User: The target is a putative HTH-type transcriptional regulator from Bacillota.

Target sequence: MYTVKEISKEMGMSEHTIRYYTDRGLVPNVKRDKNGHRVFDEESVNWLTSVKCLRECGMSLDSIKEYEELSILGDSTVEARYEIIAKQRDAAVEQLEEAKRRLEYLNKKVGFYIDIIDKKKPDLMNPNNWPVKPGN

Starting minibinder: GSGSMSPGEFEAARQRLLELKDKYPEASQYEALKAEVSKIPASDALQADLQEGMDDLKELLATGDATVDELVDTLIKVVDQHEQDQKAAEAAAQ

Backbone model:
Amino acid sequence: MYTVKEISKEMGMSEHTIRYYTDRGLVPNVKRDKNGHRVFDEESVNWLTSVKCLRECGMSLDSIKEYEELSILGDSTVEARYEIIAKQRDAAVEQLEEAKRRLEYLNKKVGFYIDIIDKKKPDLMNPNNWPVKPGN
Amino acid sequence: GSGSMSPGEFEAARQRLLELKDKYPEASQYEALKAEVSKIPASDALQADLQEGMDDLKELLATGDATVDELVDTLIKVVDQHEQDQKAAEAAAQ
């Protein structure tokens, strides 16, 4: 059995967030010791890990609750649960492709600045170094 | 003192949290709410835990995953747990 403090240290999730998630019913079968402190078995910790991961994927807590309620209803909801996860996977792929494009731009800009710092190219990021136009 | 609180002090802290919930009901008022929570007379341990609760749930308020009502209910549960722990420690010391 694990305490909130042990889970918080291991998962990097704040203690009050863990308590809030359990109070919202996002983690089934959480027990309490004689002093009223929450204790978690391995299944409950794994369930909490899933909540953390789905939150990091951008799911709202309400959407996570709905997904979990489908799981609790049993095997008849497997296709509905698949569709929820597949939608999150597709959104994550789109975000990754956008991040790849941003990284490509920044890599080029870093390379340009390295060449300026190494004095291999003029600093054309400074508008004062732009070519003087004819007729002015 | 700083290490223990009377039952009346615990009840006053709960009542103040309920008043602050009504006064600062919107997530946009988080900083004002946090400042008022910091003024609640409490042991150092309880006040630190209340502030940690405010800090820990800030992101959930910002995303709309939590309401101020739910934040304050969480803080009230922190007060309740501190009172229960204090009673358990006092019983163990006898």
């Amino acid at each position: 059995m694990y305490t909130v403090k042990e889970i918080s240290k291991e998962m990097g999730m704040s203690e009050h967030t863990i308590r809030y998630y359990t109070d919202r019913g996002l983690v089934p079968n959480v027990k309490r010791d004689k002093n009223g402190h929450r204790v978690f078995d391995e299944e409950s910790v794994n369930w909490l890990t899933s909540v953390k991961c789905l939150r990091e994927c951008g799911m709202s807590l309400d959407s996570i609750k709905e997904y979990e309620e489908l799981s609790i209803l049993g095997d008849s909801t497997v296709e509905a649960r698949y569709e929820i996860i597949a939608k999150q996977r597709d959104a994550a792929v789109e975000q990754l492709e956008e991040a790849k494009r941003r990284l490509e731009y920044l890599n080029k800009k870093v390379g340009f600045y390295i060449d300026i710092i190494d004095k291999k190219k003029p600093d054309l990021m400074n508008p004062n170094n732009w070519p003087v136009k004819p007729g002015n | 003192g700083s290490g223990s609180m009377s039952p009346g002090e615990f009840e006053a802290a709960r009542q103040r949290l309920l008043e602050l919930k009504d006064k600062y009901p919107e997530a946009s008022q988080y900083e004002a709410l946090k400042a008022e929570v910091s003024k609640i007379p409490a042991s150092d341990a309880l006040q630190a835990d209340l502030q940690e609760g405010m800090d820990d749930l800030k992101e959930l308020l910002a995303t709309g995953d939590a309401t101020v009502d739910e934040l304050v209910d969480t803080l009230i549960k922190v007060v309740d747990q501190h009172e229960q722990d204090q009673k358990a420690a006092e019983a163990a010391a006898q």

Reply: Every structure and outcome here is a computed prediction, not a laboratory measurement.

User: In the first round, is the binder's Q81F variant a weaker or stronger partner for the target?

Reply: Weaker, the prediction suggests. On binder helix 4, Q81 hydrogen-bonds to the target's N35 backbone and to H37, which it also rests against. With phenylalanine, the binder cannot be placed reliably. A ring unable to make those bonds probably suits this polar patch poorly.

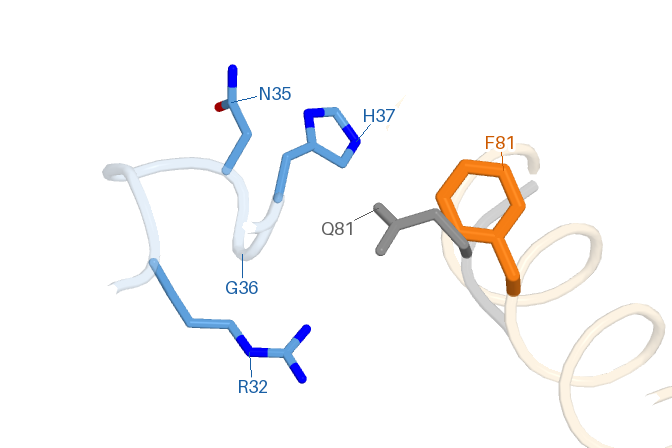
Q81F near target R32, N35, G36 and H37, with the old side chain gray, the new one orange and target residues blue. The close-ups each come from a single predicted structure, whose polar contacts are dashed; the text goes by what most predictions agree on, which may be fewer bonds.

User: Would you expect D65G/D85S to destabilise the complex?

Reply: Yes, it is predicted to be less stable. The binder's loop residue D65 forms a salt bridge with target R55 and hydrogen-bonds to the target's L61 backbone, while binder D85 bonds to target H37. Both carboxylates disappear and no dependable pose emerges, though either edit could be responsible.

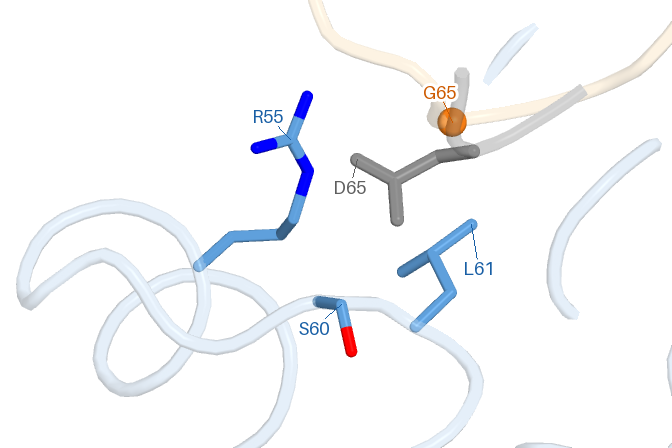
D65G, overlaid on the earlier design's pose, with target R55, S60 and L61.

User: Is G53Q likely to harm binding?

Reply: Yes, harm is predicted. G53, on binder helix 3, just grazes target H16, and the glutamine variant has no clear placement. There may be too little room for a long side chain.

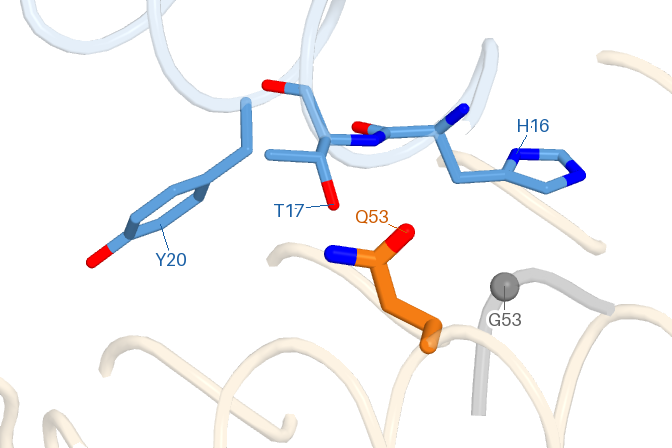
G53Q beside target H16, T17 and Y20.

User: If the A66V/Q84M variant were made, would it lose grip on the target?

Reply: No, its grip is expected to tighten, and it becomes the best design so far. In the binder's loop, valine leans on target Y20 as alanine does, but offers more nonpolar surface. On helix 4, M84 gives up glutamine's hydrogen bond to the target's N35 backbone and only brushes N35 and G36. Binder D56 also loses its bond to target S14, and binder L60 its contact with Y20. Better coverage of that ring may outweigh the losses, but neither edit is tested alone.

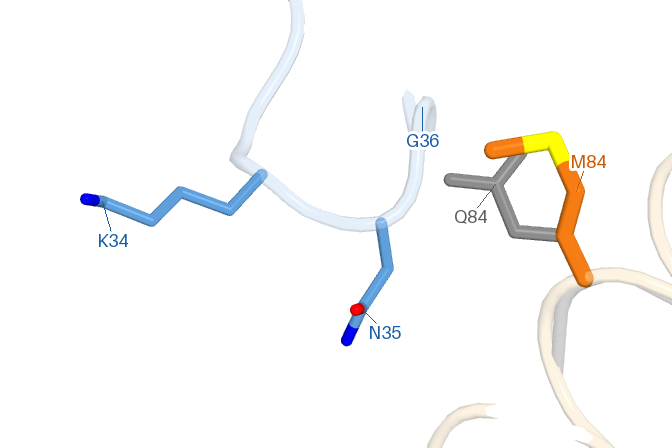
Q84M beside target K34, N35 and G36.

User: With A66V/Q84M carried forward, does G53Y make a weaker or stronger partner?

Reply: Much weaker, by prediction. Glycine's faint contact with target H16 gives way to an uncertain pose. As with glutamine, crowding is a plausible cause.

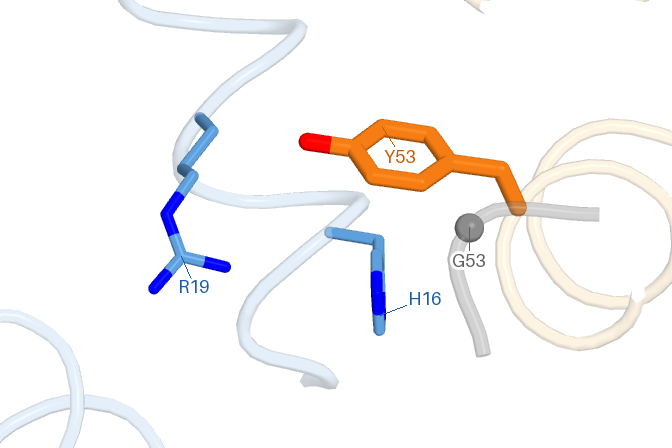
G53Y beside target H16 and R19.

User: Would K77R/Q81M destabilise the complex?

Reply: Yes, a large loss of stability is predicted. On binder helix 4, K77 forms a salt bridge with target D23, and Q81 bonds to the target's N35 backbone. The variant has no trustworthy pose. Arginine keeps the charge whereas methionine drops the amide, which casts suspicion on Q81M, but this round cannot separate them.

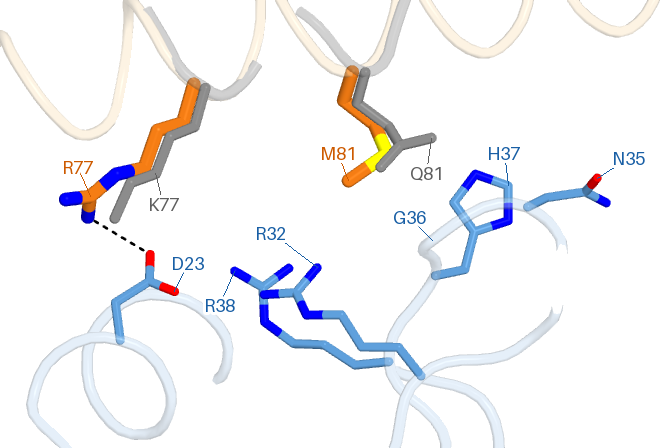
K77R/Q81M with target D23, R32, N35 and H37.

User: Is D85N likely to be harmful to binding?

Reply: Yes, it is predicted to be very harmful. D85, on binder helix 4, hydrogen-bonds to target H37, and with asparagine the binder's placement becomes uncertain. The side chains are similar in size, so the negative charge may be what matters.

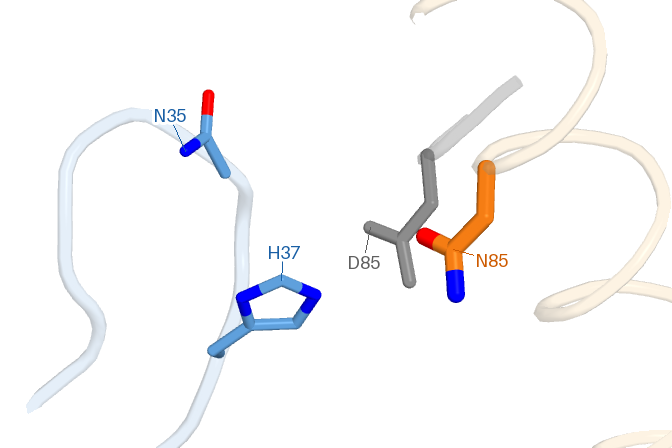
D85N beside target N35 and H37.

User: Would a D56F variant lose its grip?

Reply: Yes, its modelled grip loosens sharply. D56, on binder helix 3, nestles against target S14 and H16 and hydrogen-bonds to the H16 backbone. Phenylalanine yields no reliable pose. Aspartate suits the exposed backbone amides at the start of a helix, where a bulky ring probably fits badly.

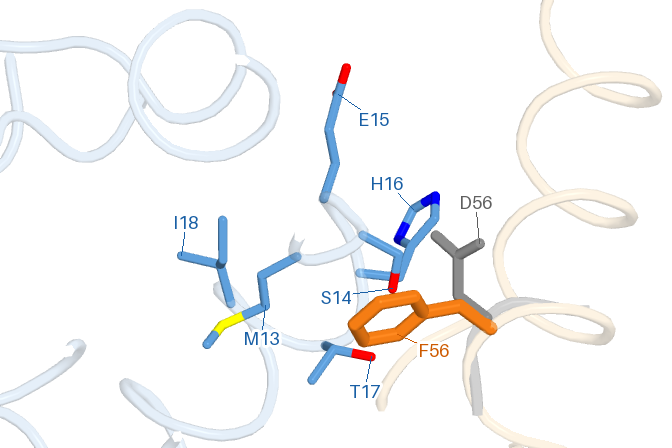
D56F, overlaid on the earlier design's pose, with target S14, E15, H16 and T17.

User: Is the D56S variant a weaker or stronger partner?

Reply: Weaker, as computed. Serine hydrogen-bonds to target S14 and keeps the main-chain bond to target T17, but loses aspartate's contacts with H16. Elsewhere some packing is gained, while binder D65 and E70 lose contacts with target Y20, and Q81 its bond to target N35. A small polar group seems only a partial substitute.

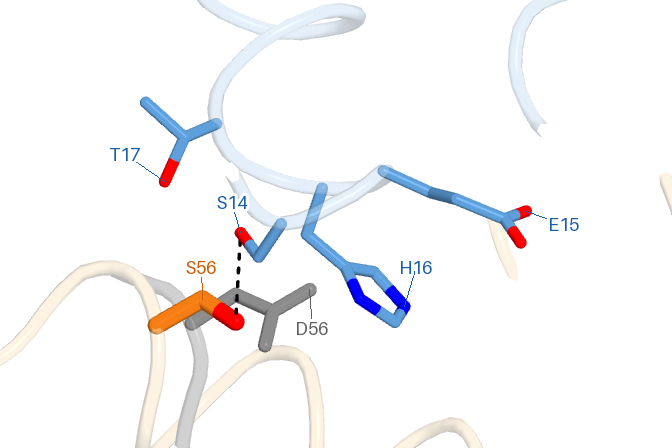
D56S beside target S14, E15, H16 and T17.

User: Would you expect T74Y to destabilise the complex?

Reply: No, it is predicted to be far more stable, making this the best design so far. On binder helix 4, threonine scarcely reaches target Y20. Tyrosine lies against target H16, R19 and Y20 and hydrogen-bonds to H16. Its ring probably fills underused space while its hydroxyl adds a polar anchor. Nearby contacts shift too: binder D56 trades its bond to the H16 backbone for one to target S14, binder L60 meets target L61, and binder D65 and E70 lose hydrogen bonds to Y20.

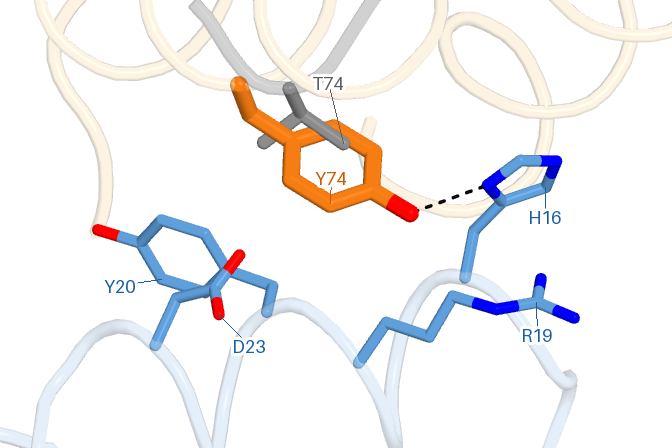
T74Y with target H16, R19, Y20 and D23.

User: With T74Y also kept, is D65S/M84R likely to harm binding?

Reply: Yes, severe harm is predicted. The edits remove the charge that pairs binder D65 with target R55 and the methionine now resting on target N35, leaving no convincing pose. Both variants lacking D65 fare worse, which suggests it matters, although each carries another edit.

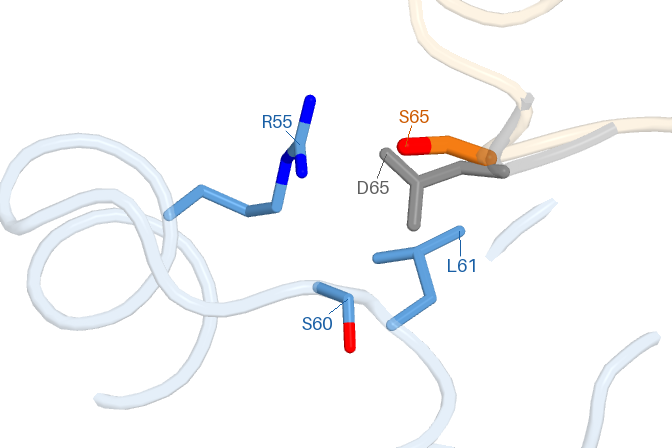
D65S, overlaid on the earlier design's pose, with target R55, S60 and L61.

User: If L60I/K77Q were made, would it lose grip?

Reply: Yes, a much looser grip is expected. L60, on binder helix 3, sits against target L61, while binder K77 only skims target D23 in this design. The variant cannot be docked with confidence. Isoleucine's branching near the backbone or the loss of lysine's charge could each be to blame.

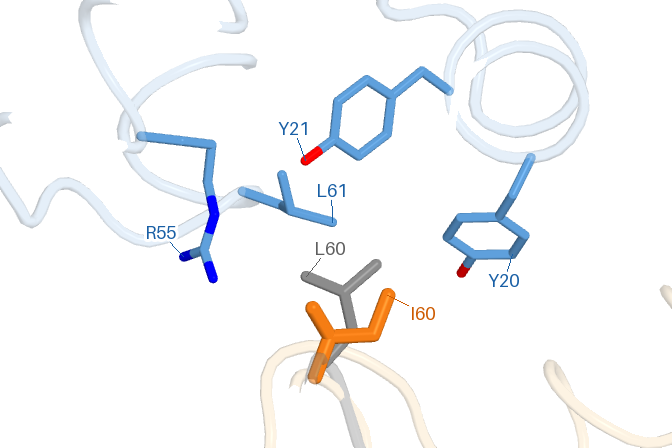
L60I, overlaid on the earlier design's pose, with target Y20, Y21, R55 and L61.

User: Does E52K give a weaker or stronger partner?

Reply: A weaker one is predicted. Glutamate and lysine both lie against target H16 from binder helix 3, so the contacts do not explain the drop. The charge reversal may be unfavorable here.

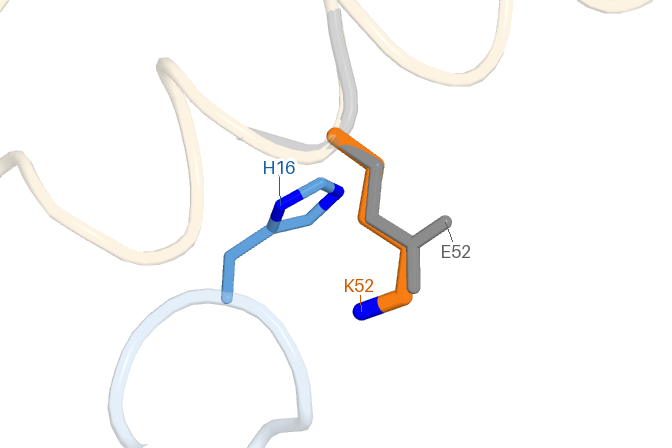
E52K beside target H16.

User: Would K77H destabilise the complex?

Reply: Yes, greatly, according to the prediction. Histidine makes a hydrogen bond to target D23, which lysine only skims, so contacts alone do not account for it. Histidine is shorter and mostly neutral, and a long, positive side chain may serve better near this aspartate.

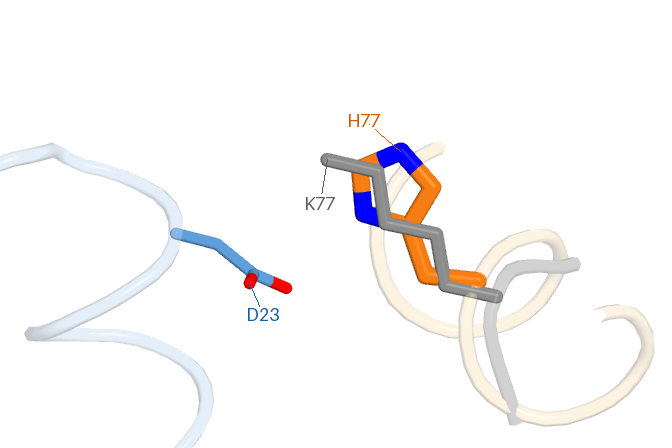
K77H beside target D23.

User: Is V66M likely to be harmful?

Reply: No, it is predicted to benefit binding and becomes the best design so far. Like valine, methionine rests on target Y20. Around it, binder L60 regains its contact with Y20, binder E70 regains its hydrogen bond to that ring's residue, and binder L57 reaches target H16. The longer, flexible side chain may let this region settle more snugly.

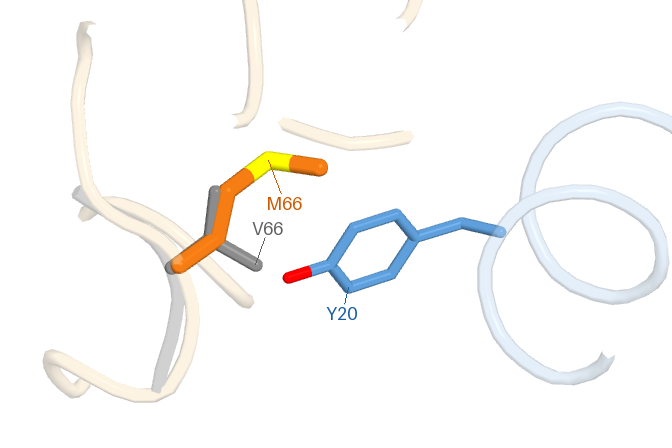
V66M beside target Y20.

User: With M66 in place, would E52D loosen the grip?

Reply: No, the predicted grip stays about the same, so E52 remains. The shorter aspartate has little contact with target H16, but the backbone of binder G53 gains a hydrogen bond to it. Given the lysine result, charge may count for more than reach here.

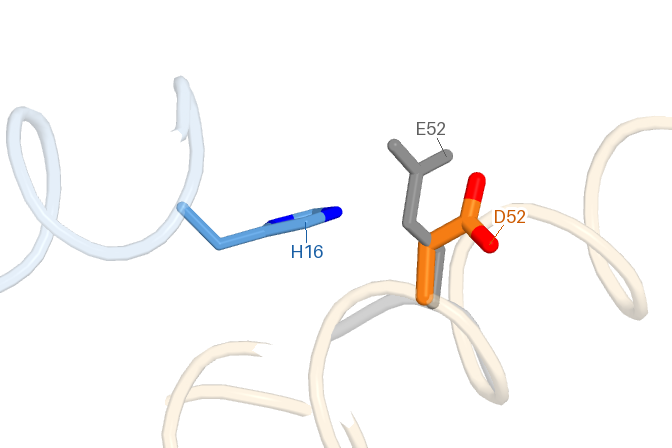
E52D beside target H16.

User: Is the variant with K77R alone a weaker or stronger partner?

Reply: Apparently neither, as modelled, and K77 stays. Arginine preserves the salt bridge to target D23 and adds packing against it. That supports a need for positive charge and points to Q81M in the earlier pair, although the surrounding design now differs.

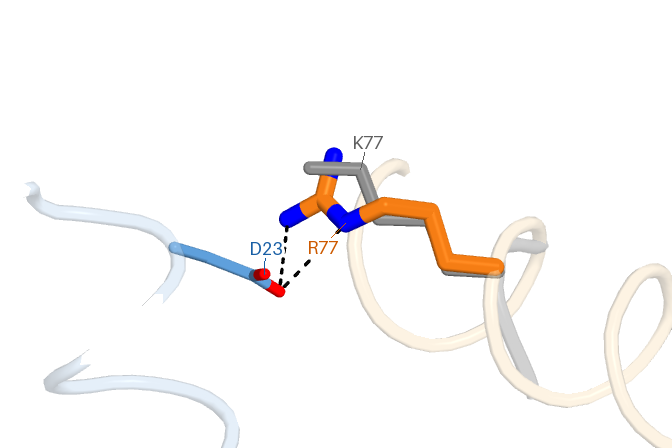
K77R beside target D23.

User: Would you expect L60A/Y74E to destabilise the complex?

Reply: Yes, predicted stability falls steeply. Alanine loses leucine's hold on target Y20 and L61. Glutamate still touches Y20, but gives up tyrosine's contacts with target H16 and R19 and brings a negative charge close to target D23. Lost packing and repulsion probably both contribute, in unknown shares.

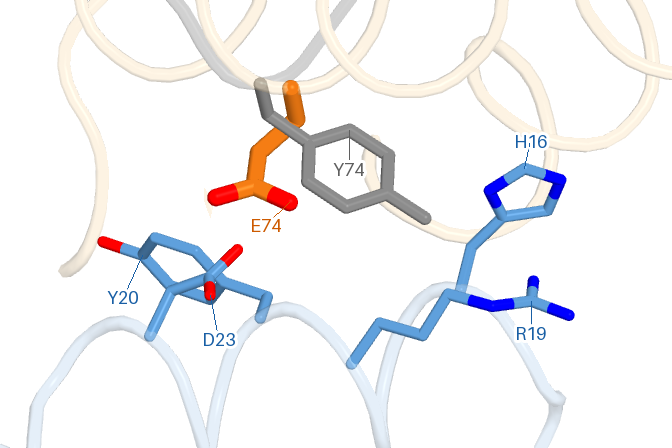
Y74E with target H16, R19, Y20 and D23.

User: Is G53A likely to harm binding?

Reply: No, it is predicted to be neutral, and glycine stays. Alanine makes fuller contact with target H16, while binder D49 loses its backbone hydrogen bond to that residue. There seems to be room for a methyl group, though not for glutamine or tyrosine.

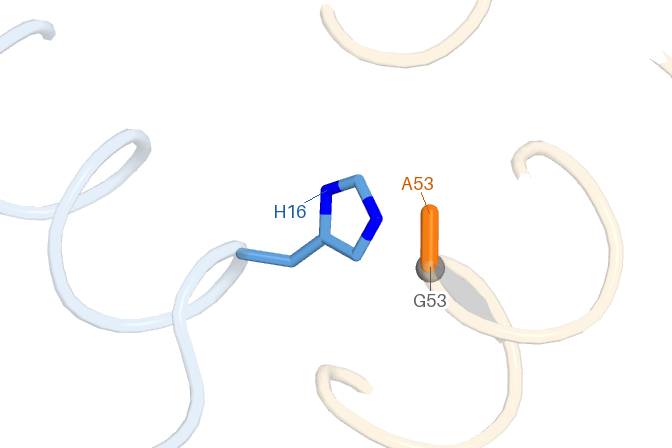
G53A beside target H16.

User: Which design is best overall?

Reply: The one carrying A66M/T74Y/Q84M, which is predicted to bind far better than the start, with a confidently modelled interface.

Its sequence: GSGSMSPGEFEAARQRLLELKDKYPEASQYEALKAEVSKIPASDALQADLQEGMDDLKELLATGDMTVDELVDYLIKVVDQHEMDQKAAEAAAQ

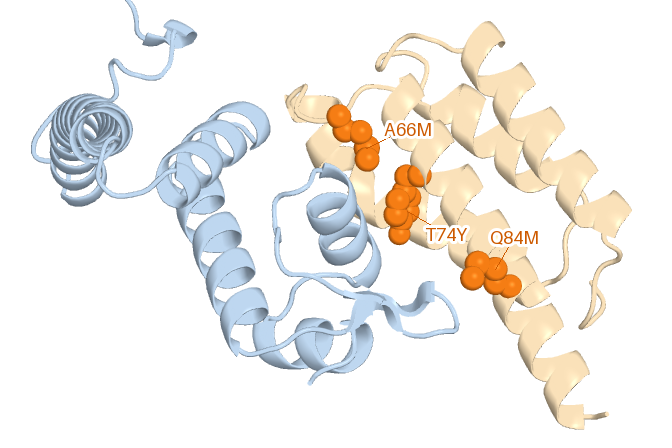
The whole final complex, with the target pale blue, the binder pale orange and the side chains changed by A66M/T74Y/Q84M as orange spheres.

User: What does this target want from a binder?

Reply: The predictions favor aromatic and nonpolar packing around target H16 and Y20. Binder Y74 gives the clearest gain, spanning both and hydrogen-bonding to H16, while M66, L57 and L60 add nonpolar cover for Y20.

Around that center, they favor matched polar groups: binder D56 at target S14 and H16, D65 at target R55, lysine or arginine at 77 facing target D23, and Q81 and D85 at the target's N35 and H37 patch. Either acidic residue serves at binder position 52. The case for D65 rests on paired edits, and the separate value of M84 is unknown.

On the binder, the predictions argue against large side chains at 53, lysine at 52, phenylalanine or serine at 56, nonpolar replacements at 81, loss of charge at 77 or 85, and probably an acid at 74.